Editing a minibinder against 2-oxo-4-hydroxy-4-carboxy-5-ureidoimidazoline decarboxylase

Our target was this decarboxylase: MPAQTRAESPCPTLPGSLTPTTLERFNTDPAEDVERALLACLRSLRWARRLTDHRPYPDLDSLLAAADEAAYDLAPADLSEALAAEALPALPDGVYSAAHMALGAAHAAYESRFGHVFVICVDHTSPNEALNQVLTGIRSRLTNDPEEERVVAAEELRRLAGQRLASYVRDAGPQHSAAPPRGATSHI

Our starting binder had 64 residues in three helices: MSLWELLRRVRKLSSESFIEKLERLLDAFEESMSSRSEDEAERKLERFLEELERLIEEEERRRR

Computed backbone of the complex, before any changes:
Amino acid sequence: MPAQTRAESPCPTLPGSLTPTTLERFNTDPAEDVERALLACLRSLRWARRLTDHRPYPDLDSLLAAADEAAYDLAPADLSEALAAEALPALPDGVYSAAHMALGAAHAAYESRFGHVFVICVDHTSPNEALNQVLTGIRSRLTNDPEEERVVAAEELRRLAGQRLASYVRDAGPQHSAAPPRGATSHI
Amino acid sequence: MSLWELLRRVRKLSSESFIEKLERLLDAFEESMSSRSEDEAERKLERFLEELERLIEEEERRRR
Repeated sequence: MPAQTRAESPCPTLPGSLTPTTLERFNTDPAEDVERALLACLRSLRWARRLTDHRPYPDLDSLLAAADEAAYDLAPADLSEALAAEALPALPDGVYSAAHMALGAAHAAYESRFGHVFVICVDHTSPNEALNQVLTGIRSRLTNDPEEERVVAAEELRRLAGQRLASYVRDAGPQHSAAPPRGATSHI
Repeated sequence: MSLWELLRRVRKLSSESFIEKLERLLDAFEESMSSRSEDEAERKLERFLEELERLIEEEERRRR
């Protein structure tokens, strides 16, 4: 089993140690390397191995559809393990705003009530919109019944894994002078 | 109170009463972020932090 290393990233969409690749490389790289990268998208060995074993994929849409289906088919135990492996990003030192305190309290309470970190796949048109989506989402879900929240969290994790995979595998590969992809908050 | 101290303290709290009170406090915080003036926003943010600490202390006392 791969180490429990999950990269923390300045890019909210892509874990910090994961460098984007092309579909051609994804299809032909050694299985061990591909599985390692997939585990950074979703911490499930079953999910990672299923995707690796069904290579090659004819296009990115086919890969993403297979990834979504594989995540949807995971057993509850696999989903619980994947949720438990999600972690909050490292927080900066220094002075914190009231927004940081509000999110911190909400996250801590959520973890205490549900036993895993809060997971949400947000639209990232701007940082302020992402922050608002996270705050509203965690507040509204904080009072869910545990069974209902398990379903919602699993759906959000599945969407987040797809978003991470789409950021990892690109048609053209990374551009060293291009602006980085706009990220989603993976866990706050 | 530091953010790390906040996280440590709240992670041990899970009563329905605490969760409901926290949800309402967060709702009020969200409304204050659309405030009409900088002075009003600052006062509401300070009040939010004070109420958050008070809520945490109250719940900690209930648990002993």

The site was mostly helical. Small target residues, including A98, A102, G104, A105 and A106, formed a nonpolar surface alongside M101, L135 and L142, bordered by charged E111, R113 and R139.

Every structure and binding outcome here was predicted by computer, and none was measured. Each trial edited the best design so far, the template. Edited positions belong to the binder, and the residues they touched belong to the target.

1. We began with K to T at position 12, which had no stable contact, and L to W at position 26, which lay against A102, A106 and R139. For predicted binding, the pair was very detrimental. No reliable placement emerged; perhaps tryptophan was too bulky.

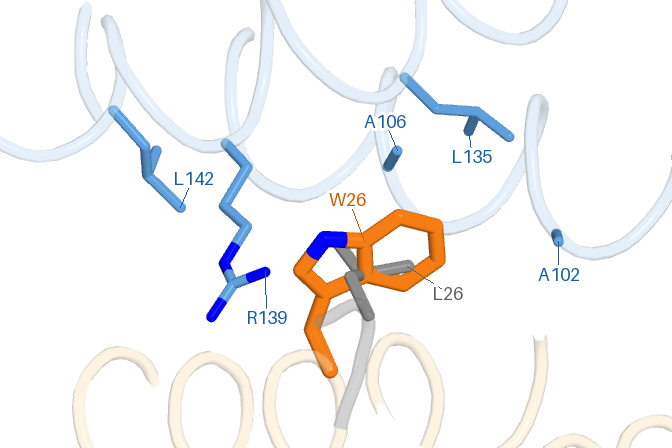
L to W at position 26, with the old side chain gray, the new orange, and target A102, A106 and R139 blue. Here and below, any dashes link polar atoms that lie close in one sampled model; the discussion ignores those that don't recur across predictions.

2. Next came L to R at loop position 13, whose backbone hydrogen-bonded to S112, and L to V at position 45, which touched A98. With these in the template, modelled binding was greatly weakened. The docking was uncertain, leaving no contacts to explain why.

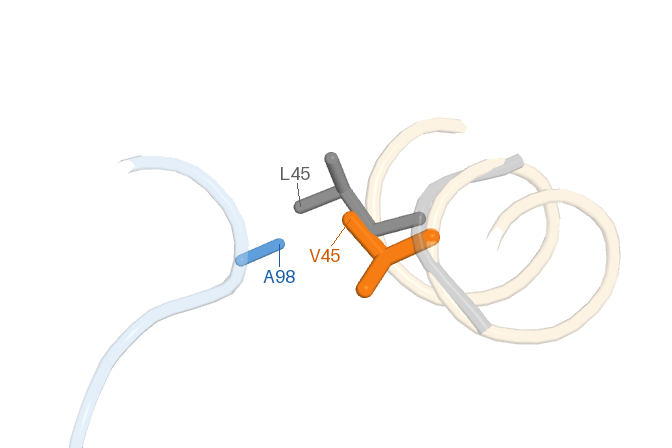
L to V at position 45, overlaid on the template's pose beside target A98.

3. L to M at position 6 replaced a leucine on M101 and A105; E to Y at position 23 replaced a glutamate touching T143 and salt-bridged to R139. The outcome was a predicted loss of binding. No dependable interface appeared, and either edit could have been responsible.

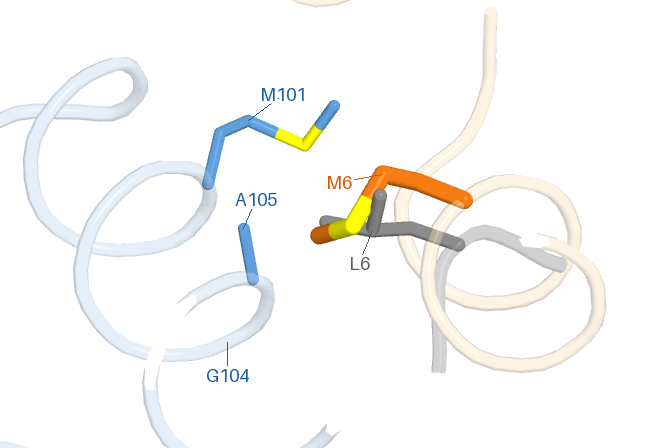
L to M at position 6, near target M101, G104 and A105.

4. L to M at position 26, on A102, A106 and R139, came with F to I at position 48, also on A102. As far as computed binding went, this was strongly detrimental. The binder found no convincing position, suggesting that shape mattered here as well as hydrophobicity.

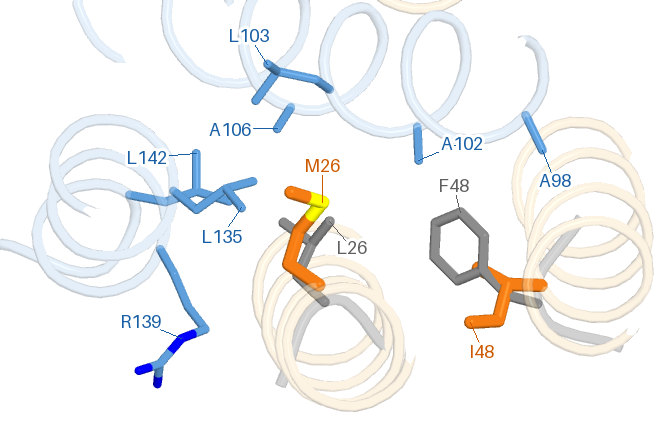
L to M at position 26 and F to I at position 48, around target A102 and A106.

5. E to W at position 30 replaced a glutamate that touched L135, hydrogen-bonded to T136 and salt-bridged to R139. L to G at position 49 removed a side chain from A98 and M101. Once both were introduced, predicted binding fell sharply. Contacts were unresolved, but glycine may have left a gap and loosened the third helix.

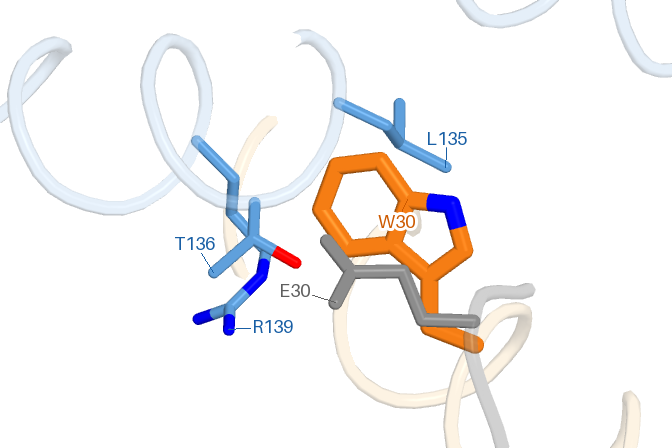
E to W at position 30, overlaid on the template's pose near target L135, T136 and R139.

6. S to W at position 2, which grazed M101, accompanied L to Y at position 49, on A98 and M101. The result was a loss of modelled binding. The tryptophan made no lasting contact, and the tyrosine kept only M101. Binder L6 lost M101 and A105, and binder L22 lost A105, so a large ring may have displaced neighboring packing.

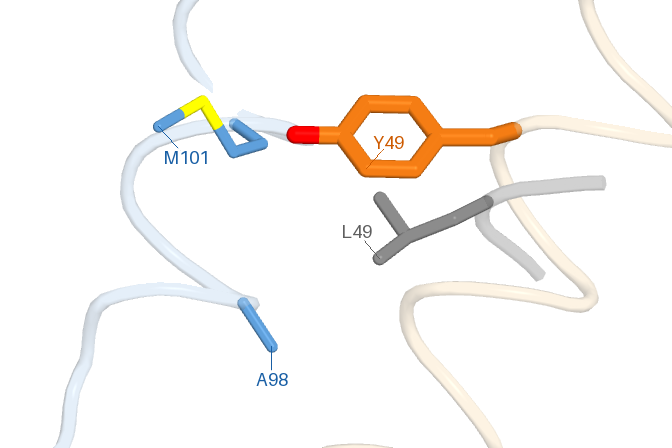
L to Y at position 49, beside target A98 and M101.

7. E to A at position 30, facing L135, T136 and R139, was paired with L to F at position 49, on A98 and M101. For expected binding, this was highly detrimental. No trustworthy complex formed; alanine possibly covered too little, or phenylalanine fitted poorly.

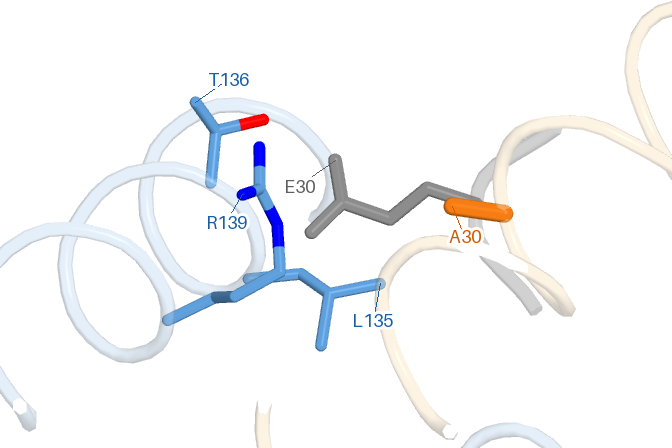
E to A at position 30, overlaid on the template's pose by target L135, T136 and R139.

8. E to D at position 23 shortened the acid on R139 and T143, while F to I at position 29 removed a ring spanning A98, A99, A102 and L135. With both in place, predicted binding weakened. Placement was doubtful, but the smaller side chains plausibly lacked reach.

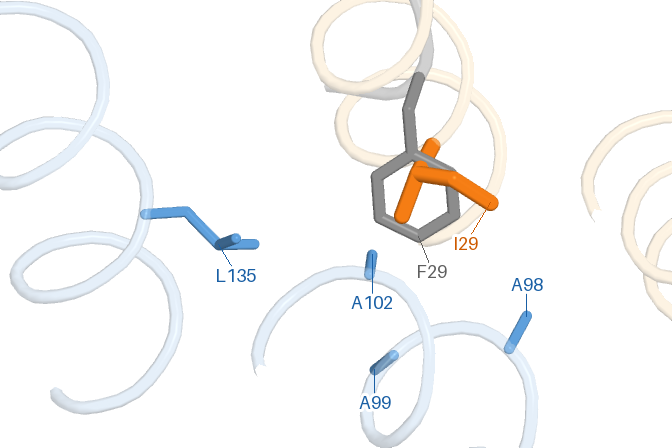
F to I at position 29, among target A98, A99, A102 and L135.

9. L to R at position 22, on A105 and L142, joined E to M at position 23, on R139 and T143. The outcome was a large computed loss of binding. The interface was undefined; burying a charge on nonpolar surface was one likely cost.

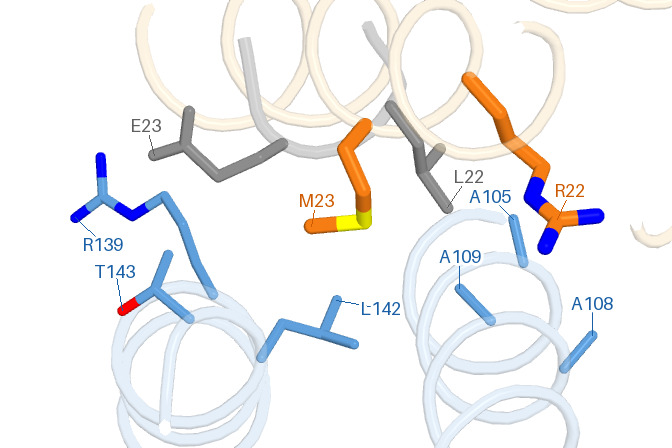
L to R at position 22 and E to M at position 23, near target A105, R139 and L142.

10. E to D at position 23 and E to R at position 30 changed the glutamates salt-bridged to R139. In terms of predicted binding, they were severely detrimental. No credible arrangement emerged, perhaps because the new arginine repelled R139.

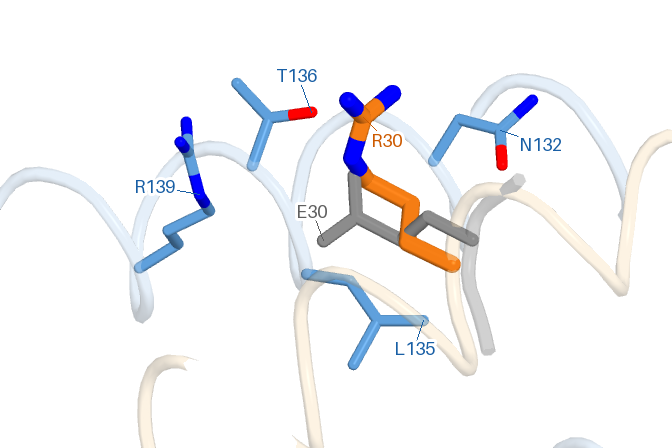
E to R at position 30, facing target N132, L135, T136 and R139.

11. V to L at position 10, on A108 and A109, came with E to Y at position 30, on L135, T136 and R139. When these entered the template, modelled binding was much weakened. The binder could not be placed reliably, and either larger side chain might have crowded the site.

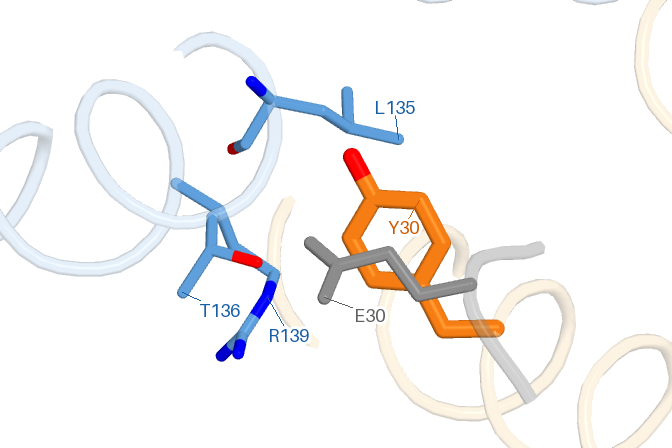
E to Y at position 30, overlaid on the template's pose beside target L135, T136 and R139.

12. L to Y at position 3, on L91, Y96 and M101, accompanied E to I at position 30, on L135, T136 and R139. The result was a predicted gain in binding, and both edits joined the template. The tyrosine lay against H100 and G104. The isoleucine gave up the polar bonds but still touched L135 and R139, and binder M33 reached L135. A ring may have suited the open surface over glycine, and isoleucine the neighboring leucine, though neither edit was tested alone.

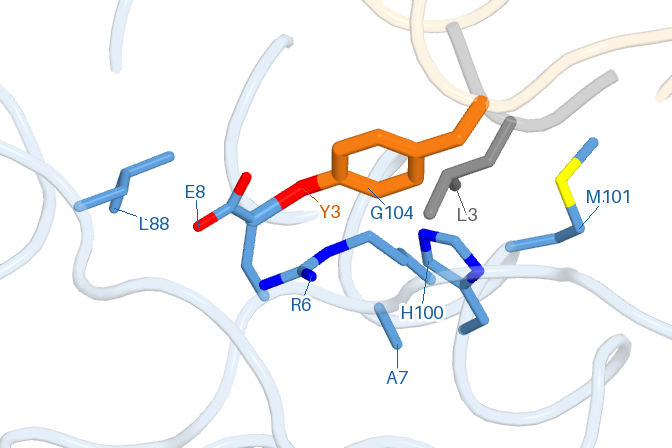
L to Y at position 3, near target H100, M101 and G104.

13. E to D at position 16 shortened the salt-bridge partner of R113, and L to F at position 26 enlarged the residue on A106 and R139. For computed binding, the pair was very detrimental. Docking became unreliable, possibly through crowding or a stretched salt bridge.

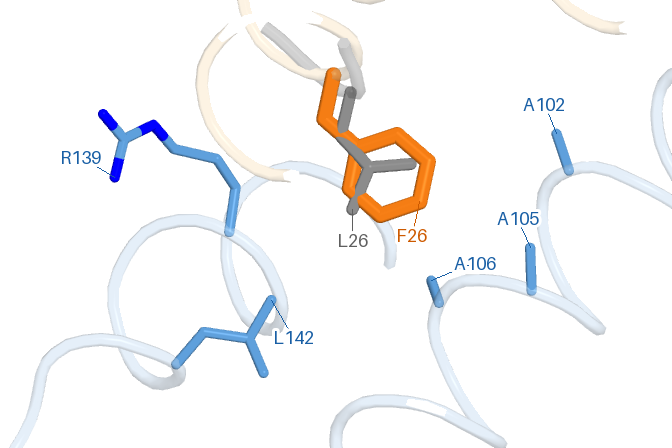
L to F at position 26, among target A102, A106, R139 and L142.

14. L to Y at position 7, over G104, came with L to W at position 26, on A106 and R139. With these introduced, predicted binding dropped steeply. Yet the tyrosine touched L88, H107 and A108 and hydrogen-bonded to E111, and the binder's first helix gained other contacts. The tryptophan reached L142 as binder I19 lost it. The added contacts did not explain the loss, though strain at position 26 might.

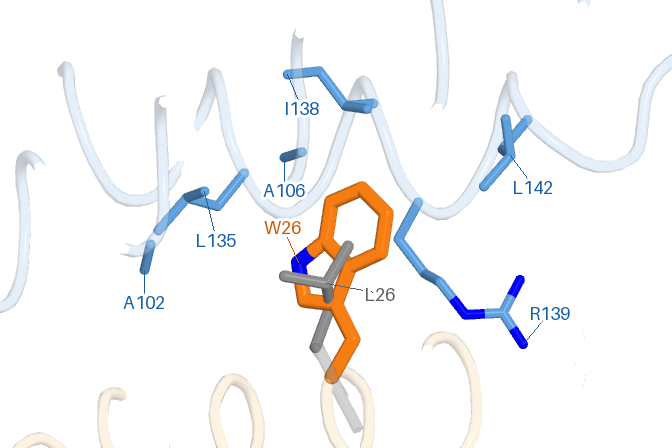
L to W at position 26, against target A106, R139 and L142.

15. L to T at position 6, on M101 and A105, accompanied R to V at position 11, which touched A108, salt-bridged to E111 and made a backbone hydrogen bond to S112. The outcome was a large loss of expected binding. No clear interface remained; losing the charge pair or the nonpolar cover could have accounted for it.

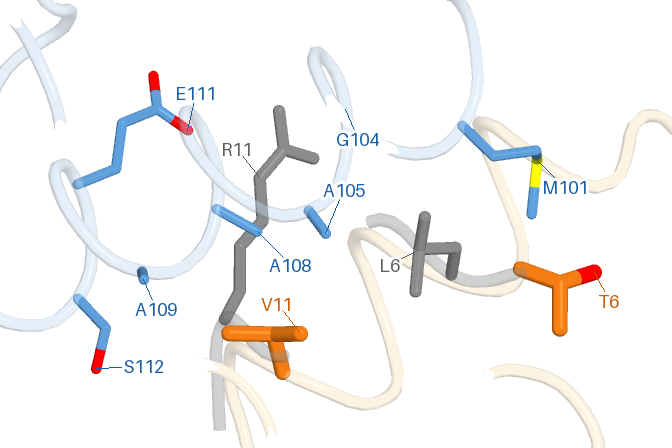
R to V at position 11 and L to T at position 6, along target M101, A105, A108 and E111.

16. L to Y at position 6, on M101 and A105, was combined with I to M at position 19, on L142. As far as modelled binding went, this was strongly detrimental. The tyrosine kept only M101, and the methionine moved to A109. Binder V10 lost A109 and binder R11 its bond to S112, suggesting that the first helix had shifted.

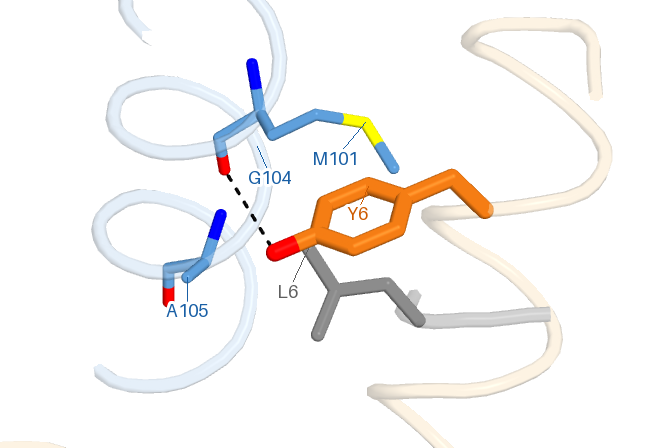
L to Y at position 6, beside target M101, G104 and A105.

17. E to N at position 23, touching T143 and salt-bridged to R139, came with L to A at position 45, on A98. When both were introduced, predicted binding improved, and they were carried forward. The asparagine rested against R139 and hydrogen-bonded to its backbone, the alanine only brushed A98, and binder M33 left L135. The backbone bond may have outweighed the salt bridge, but the edits' effects could not be separated.

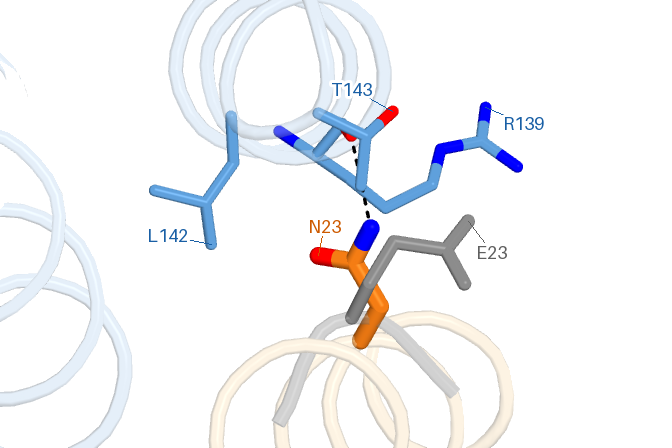
E to N at position 23, near target R139, L142 and T143.

18. I to W at position 19, on L142, accompanied N to Q at position 23, bonded to the R139 backbone. The result was a computed loss of binding. The tryptophan lay on A109 and S112, while the glutamine merely skimmed R139, L142 and T143. Its extra methylene probably spoiled the hydrogen bond, and leaving L142 uncovered may also have hurt.

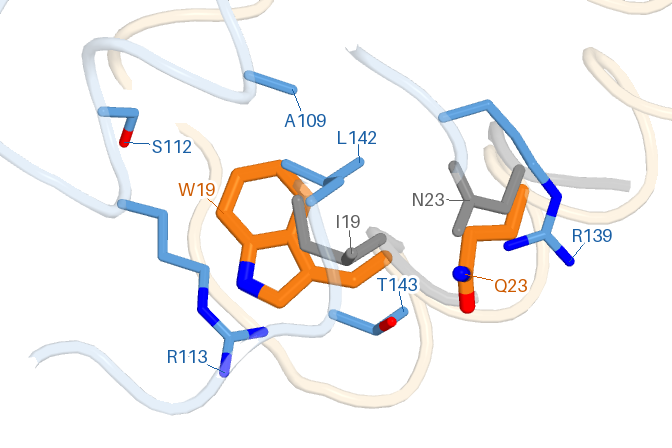
I to W at position 19 and N to Q at position 23, near target A109, S112, R139 and L142.

The best design came from trial 17 and was predicted to bind far better than the start, with a confidently modelled interface. It carried Y3, N23, I30 and A45: MSYWELLRRVRKLSSESFIEKLNRLLDAFIESMSSRSEDEAERKAERFLEELERLIEEEERRRR

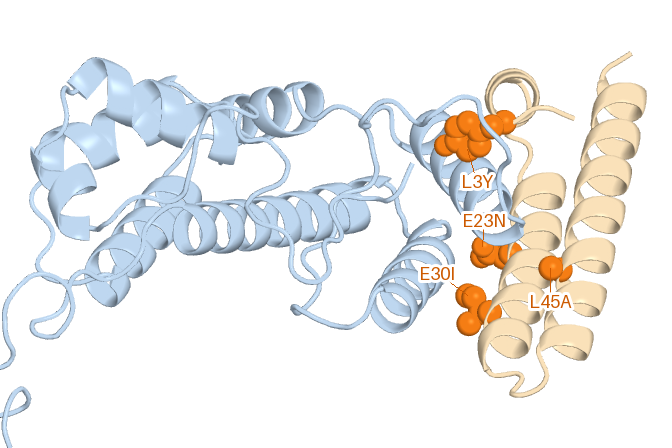
The final complex, with the target pale blue, the binder pale orange and the changed side chains as orange spheres.

So what did this target want? The predictions favored closely fitted nonpolar side chains over its alanine-rich helix: binder L6, L7, V10, L22, L26, L49 and L52, with rings at F29 and F48. They also favored designs with tyrosine at position 3 near target H100 and G104, and isoleucines at positions 19 and 30 against target L142 and L135, respectively.

Around that core, the favored design paired binder R11 with target E111, binder E16 with target R113, and binder D27 with target R139, whose backbone met a short amide at position 23. Position 45 tolerated alanine.

The predictions argued against aromatic rings at positions 6, 19, 26, 30 and 49, against arginine at 22 or 30, and against trimming 11, 29 or 49. Because edits always came in pairs, each of these preferences remained an inference.